Designing a minibinder for a DUF3168 domain

The binder covers a stretch of β-strands and two neighbouring loops on a DUF3168 domain-containing protein from Planctomycetaceae. The strands offer hydrophobic side chains among charged ones, and both loops are rich in acidic residues. The binder has 77 residues in three helices, with the third making most of the contact.

Target sequence: MATLEEAVRAMLLSLDAVTDLVGDRIRPDILDRSDDPPAILVKVEDEQLHTDLDGQGGLVKAVVVIEAIATTRIESRALERAIRLNGTDPGSGLQGYAGLVGEFDIRCCTLARRKPFFLERESDEDVDWYGIASFYEIEYPEPD

Starting binder: SQREIAAAFRRAAARMRADLRAAGPDGDFDALRRYYRRELERIRQRYVRDDDELFLYTQLYKQFMYLFGRVQDKVQQ

Folding the sequences together gives this model.
Amino acid sequence: MATLEEAVRAMLLSLDAVTDLVGDRIRPDILDRSDDPPAILVKVEDEQLHTDLDGQGGLVKAVVVIEAIATTRIESRALERAIRLNGTDPGSGLQGYAGLVGEFDIRCCTLARRKPFFLERESDEDVDWYGIASFYEIEYPEPD
Amino acid sequence: SQREIAAAFRRAAARMRADLRAAGPDGDFDALRRYYRRELERIRQRYVRDDDELFLYTQLYKQFMYLFGRVQDKVQQ
């Protein structure tokens, strides 16, 4: 993985409850024109590098926004829950995720806040978007 | 205001559909995409004043560019 967005996409693809709903429709920033909701958008909103006392490489604290986009409110809530929890095992979803993902040694991943949104369709041939933007704080040592 | 942002996007989307359809299958869609990115930036500069309006703008931008690709595909079928 060359970027944090790619690593987060890989994390989401490893979650069966997520892929059951969206398949591989997990995109950076903007949905692909072939994607029909439900789908997921991933964006790194912010990154802060915290160097150690010696000024050497340190811990990155990032805010990653994950948007669960669907055509009904019920579906968007189900997708947000699948992302956060995946299933019944503690830490099986993004909430509480830790592990090596490519070059990224994910030390923790914690939901900080959610922001629901609704975008009415622009024409009768389109669909409404019911979305939930989830802001995850992700910590990892700066990759070499 | 949020109403002004949504109304501006609605007007831009209507123009975008008309322009893409008029351009036809052999249209210069890269040029049209660049034109509409500039139009959306003008909406941001004119109407977006605070973080809530920025959030709405960002979601509408994402939806707009997705719809651009969808309309382009239909025109090129």

Nothing here is measured in a lab: structures and outcomes alike come from a prediction model. Each variant is compared with the template, the best design so far. Edits are always to the binder, and target residues are marked as such.

1. Binder R33, in helix 2, lies near the target's own R33, while F55, in helix 3, rests on target K115, F117 and A133. Does R33->Y + F55->M strengthen, weaken or preserve binding? It weakens it greatly, by this estimate, and the model cannot place the binder reliably. Losing the ring at 55 is a plausible cause, but the two edits are not separated.

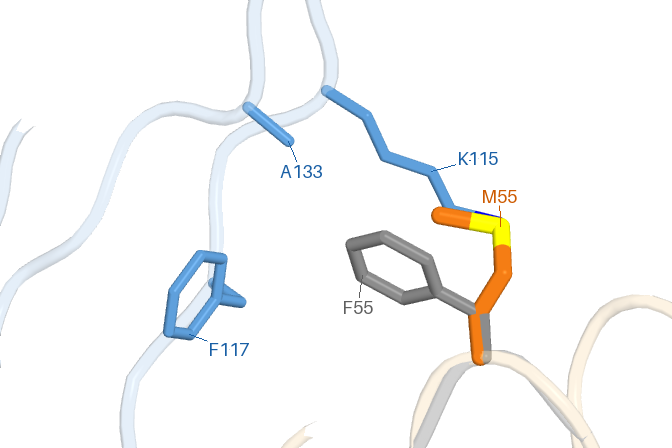
F55->M, laid onto the template's pose, beside target K115, F117 and A133, with the old side chain gray, the new one orange and target residues blue. The close-ups each come from a single predicted structure, whose polar contacts are dashed; the text follows the consensus of the predictions, so the two can differ.

2. Does F55->E alone, on that same strand patch, make the binder bind better? No, predicted binding is far worse, with no dependable pose. Glutamate could in principle pair with target K115, but a charge probably makes a poor cover for target F117 and A133.

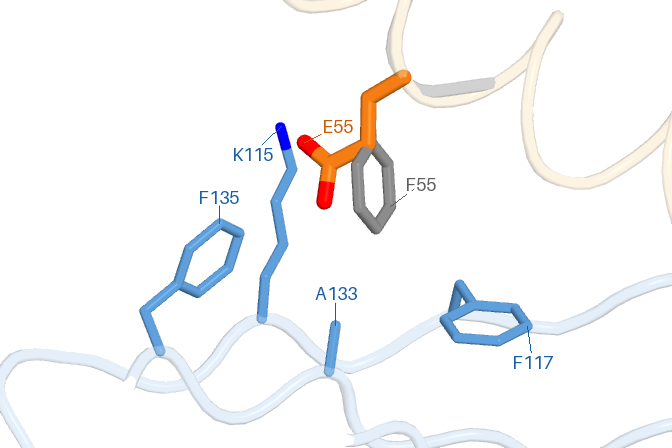
F55->E, laid onto the template's pose, with target K115, F117, A133 and F135.

3. L56, in helix 3, only grazes target L119. If the binder carried L56->E, would binding get stronger? No, it is predicted to weaken. E56 holds no lasting contact, and an acid likely suits neither the leucine nor the acidic loop beyond it.

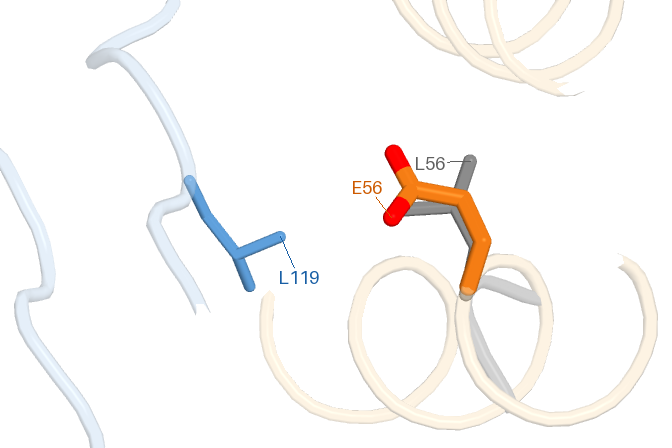
L56->E beside target L119.

4. Q72, late in helix 3, hydrogen-bonds to target R33. What is the best estimate for Q72->R? Binding weakens, by this estimate. The hydrogen bond gives way to two positive charges close together, which probably repel, and binder K74 loses its salt bridge to target E125.

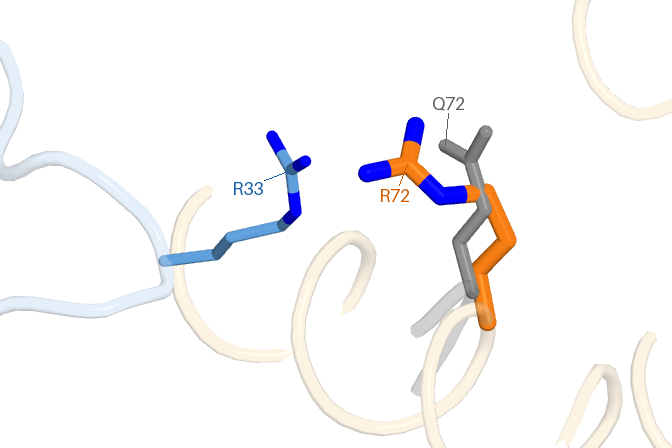
Q72->R beside target R33.

5. A13, in helix 1, sits against target E122. Does A13->Q improve binding? Yes, predicted binding goes up, and this variant becomes the template. Q13 keeps the contact and binder R10 joins it on target E122, while L67 eases away from target D126. Fuller coverage of E122 may explain the gain.

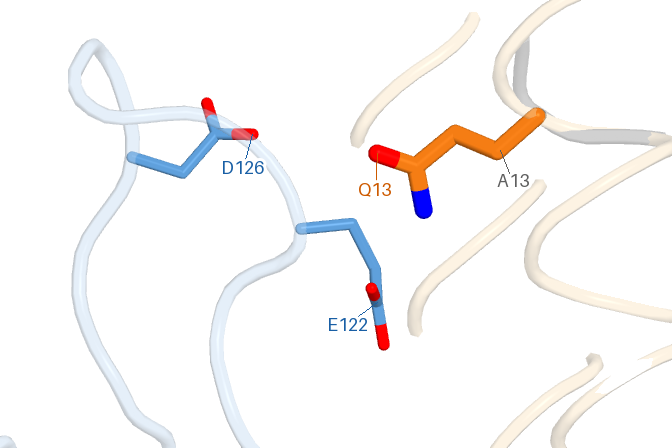
A13->Q with target E122 and D126.

6. In helix 3, L67 now just brushes target D126, and K74 pairs with target E125. Would L67->M + K74->E tighten binding? No, it is expected to weaken instead. M67 packs against target D126, but E74 puts an acid beside target E125. The charge reversal is the likelier cause, though it is not tested alone.

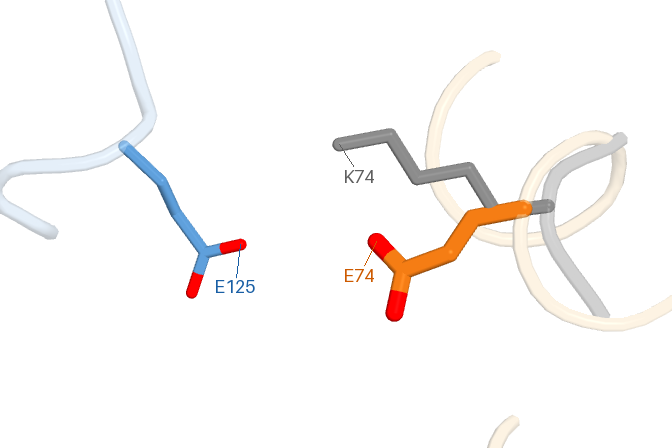
K74->E beside target E125.

7. F55 still lies across target K115, F117 and A133. Is F55->Q likely to help, hurt or preserve binding? It hurts badly, by this estimate, leaving no trustworthy pose. Glutamine is neutral, so charge alone cannot explain the glutamate result. The patch appears to need a hydrophobic partner.

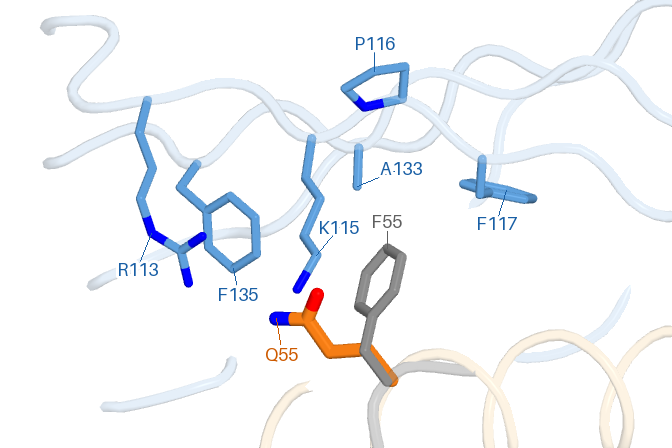
F55->Q, laid onto the template's pose, with target residues including K115, F117 and A133.

8. K62, in helix 3, forms a salt bridge with target E67, and F55 covers the strand patch. Does F55->E + K62->Y bind better? No, it is predicted to bind far worse, and the pose is again uncertain. F55->E has this effect alone, so little can be learned about Y62.

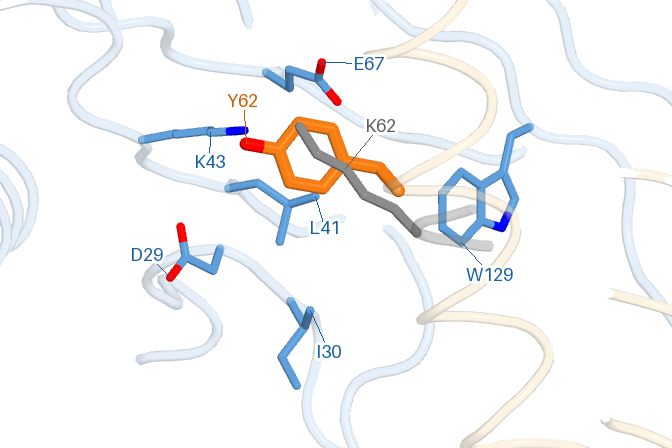
K62->Y with target residues including D29, I30 and E67.

9. R70, in helix 3, lies against target R33, hydrogen-bonds to its backbone and pairs with target D36. With R70->F, would binding get stronger? No, it is predicted to weaken sharply. F70 only skims target R33 and E125, although L67 regains target D126. The loss probably arises because the ring supplies neither the charge nor the hydrogen bond.

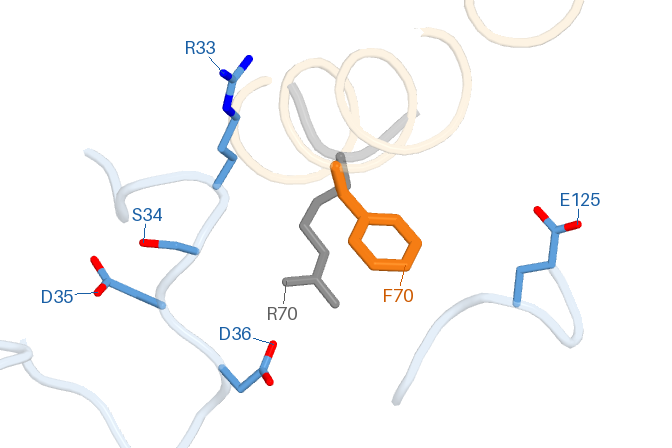
R70->F with target R33, S34, D35, D36 and E125.

10. Binder R33 still sits near the like charge of target R33. Does R33->W strengthen, weaken or preserve binding? It preserves it, by this estimate, and the template stays. W33 makes no persistent contact, while R70 adds a hydrogen bond to the backbone of target D35. The apparent repulsion seems to cost little.

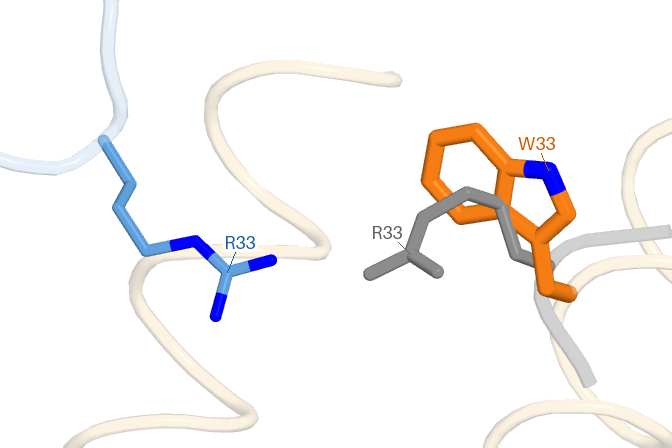
Binder R33->W near target R33.

11. R17, in helix 1, pairs with target D126, which L67 touches lightly. Does R17->K + L67->Y improve binding? No, predicted binding stays about the same, so neither edit is kept. K17 pairs with target E122 and D126, and Y67 packs on target D126 and hydrogen-bonds to the backbone of target V127. Binder R10 shifts from target E122 to E120, while M65 loses target I30 and K74 loses target E125. The gains and losses may cancel.

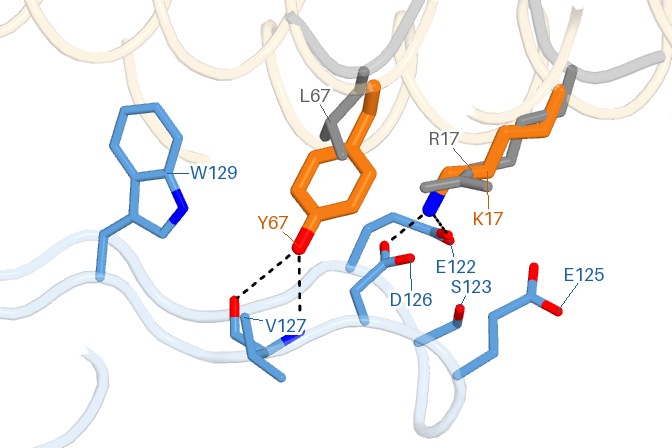
R17->K + L67->Y with target residues including E122, D126 and V127.

12. Y66, in helix 3, nestles against target L31, D32, R33 and W129 and hydrogen-bonds to the backbone of target D35. Would Y66->V make binding stronger? No, it is expected to become much weaker, and no convincing pose emerges. Valine is probably too short to span the site, and it lacks the hydroxyl.

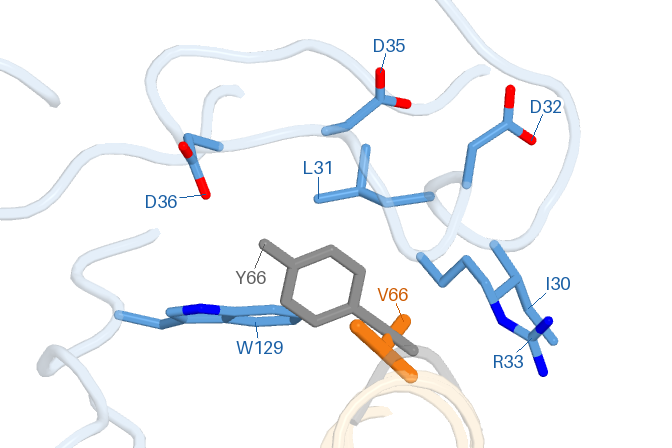
Y66->V with target residues including L31, D32, R33, D35 and W129.

13. Q63, midway along helix 3, rests on target L119 and W129. What does the model expect of Q63->R? Binding strengthens, by this estimate, and the edit joins Q13 in the template. R63 keeps both contacts, hydrogen-bonds to the backbone of target L119 and E120, and pairs with target E122. Q13 also gains a hydrogen bond to target E122, though R10 and K74 lose contacts. Arginine likely fits because its stem covers hydrophobic residues while its tip reaches the acidic loop.

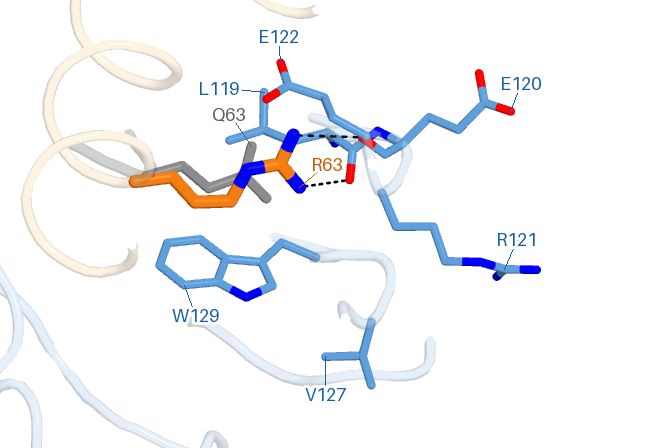
Q63->R with target residues including L119, E120, E122 and W129.

14. R70 now hydrogen-bonds to the backbone of target R33 and D35, packs on target R33 and pairs with target D36. Does R70->K bind better? No, predicted binding is about the same, and arginine stays. Lysine reproduces all these contacts, suggesting that either long, positive side chain serves.

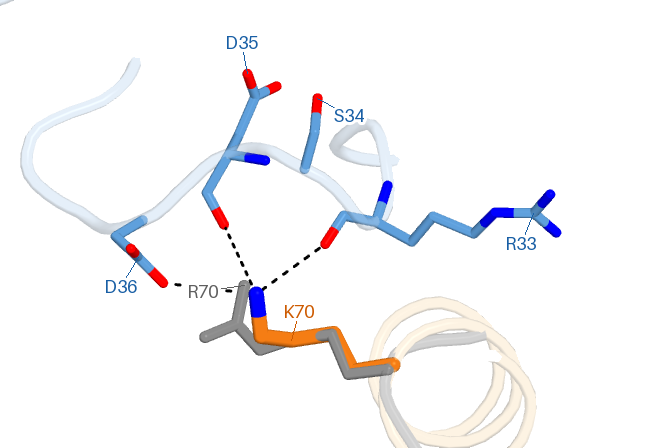
R70->K with target R33, S34, D35 and D36.

15. If that same loop-gripping arginine were shortened by R70->S, would binding get stronger? No, it is predicted to weaken. S70 scarcely reaches target R33, Y66 trades the backbone of target D35 for a hydrogen bond to target D36, and K62 loses target I30. Reach and charge both seem useful here, though serine costs less than the bulky phenylalanine.

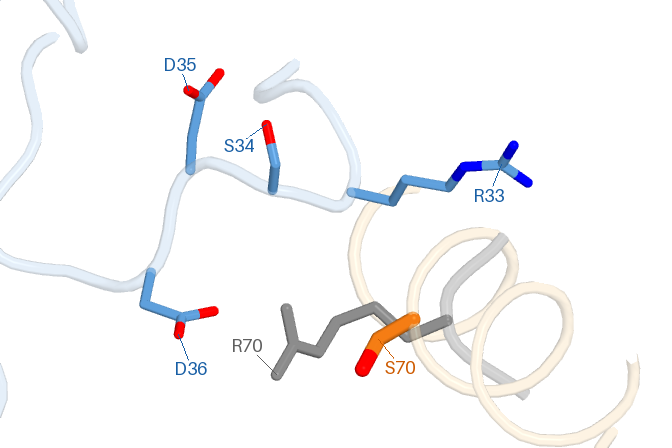
R70->S with target R33, S34, D35 and D36.

16. R17 now pairs with target E125 and D126, and F55 covers target K115, F117 and A133. Does R17->N + F55->Y raise, lower or preserve binding? It lowers it greatly, by this estimate. N17 loses both salt bridges, and Q13 loses its hydrogen bond to target E122. Y55 hydrogen-bonds to target E67 but no longer packs on target A133. Either edit could be responsible.

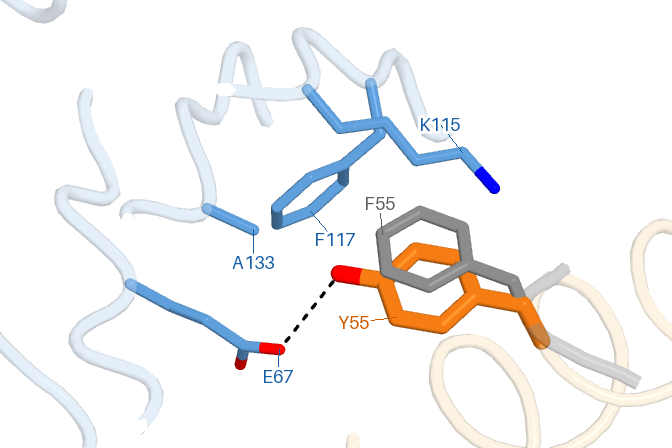
F55->Y with target E67, K115, F117 and A133.

17. R21, in helix 1, pairs with target E125, and L60, in helix 3, leans on target L119. Does R21->Q + L60->A improve binding? No, predicted binding is worse. Q21 has no stable contact, and A60 hardly meets target L119. Lost charge pairing and lost packing may both contribute.

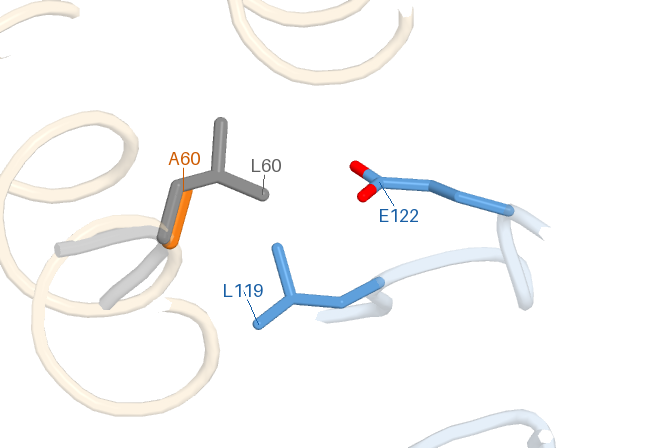
L60->A with target L119 and E122.

18. Q13 packs on and hydrogen-bonds to target E122, while L56 only grazes target L119. Would Q13->S + L56->F make binding stronger? Yes, it is predicted to strengthen, and both edits enter the template. S13 still touches target E122 without the hydrogen bond, F56 packs against target L119, and R17 adds contact with target S123. Better hydrophobic coverage is a plausible reason, but neither edit is tested alone.

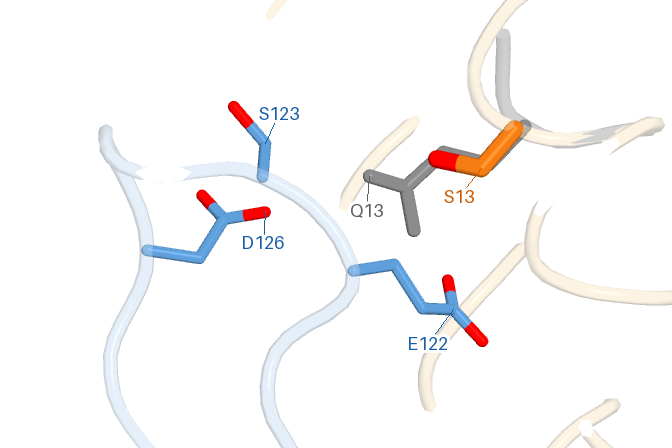
Q13->S with target E122, S123 and D126.

19. A14, in helix 1, has no regular target contact. K62 touches target D29 and I30, hydrogen-bonds to the D29 backbone and pairs with target E67. What is the estimate for A14->R + K62->R? Predicted binding is preserved, and the template stays. R14 finds no partner. R62 pairs with target D29 and E67, but loses the backbone bond and approaches target K43, whose like charge may offset the gain.

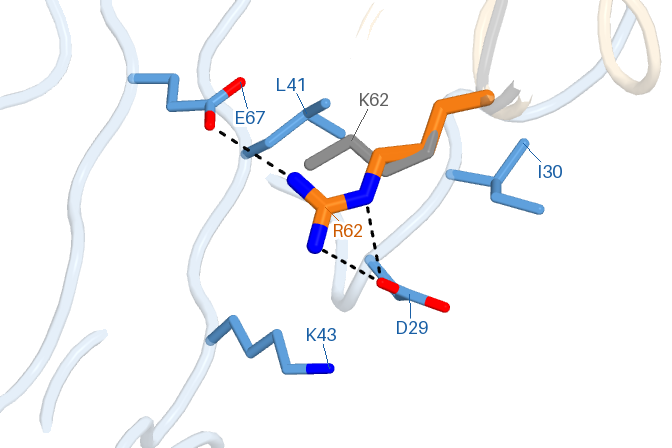
K62->R with target residues including D29, I30, K43 and E67.

The best design overall is variant 18, which differs from the start by A13->S + L56->F + Q63->R. Its modelled interface is confident, and its predicted binding is far better than that of the start.

Final binder: SQREIAAAFRRASARMRADLRAAGPDGDFDALRRYYRRELERIRQRYVRDDDELFFYTQLYKRFMYLFGRVQDKVQQ

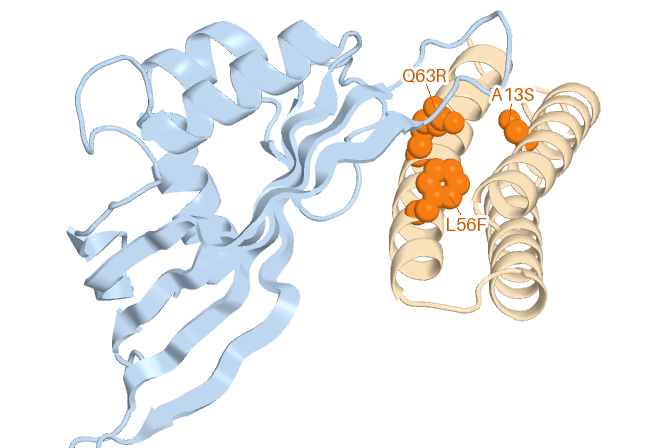
The final complex, with the target pale blue, the binder pale orange and the side chains that differ from the start as orange spheres.

For this target, the predictions favor an interface carried by helix 3, with two aromatic anchors: F55 on target K115, F117 and A133, and Y66 between the target loop around R33 and target W129. They favor arginine at 63, reaching over target L119 to E122, and arginine or lysine at 70, pairing with target D36. Paired edits give more tentative support to large hydrophobic residues at 56 and 60, and to positive residues at 17 and 21 facing the target's acidic loop. Position 13 accommodates glutamine or serine, and 62 appears to accept lysine or arginine.

The predictions argue against polar replacements for F55, a small residue at 66, an acid at 56, and phenylalanine or serine at 70. They also discourage new like-charge pairs, such as arginine at 72 beside target R33 and, less certainly, glutamate at 74 beside target E125.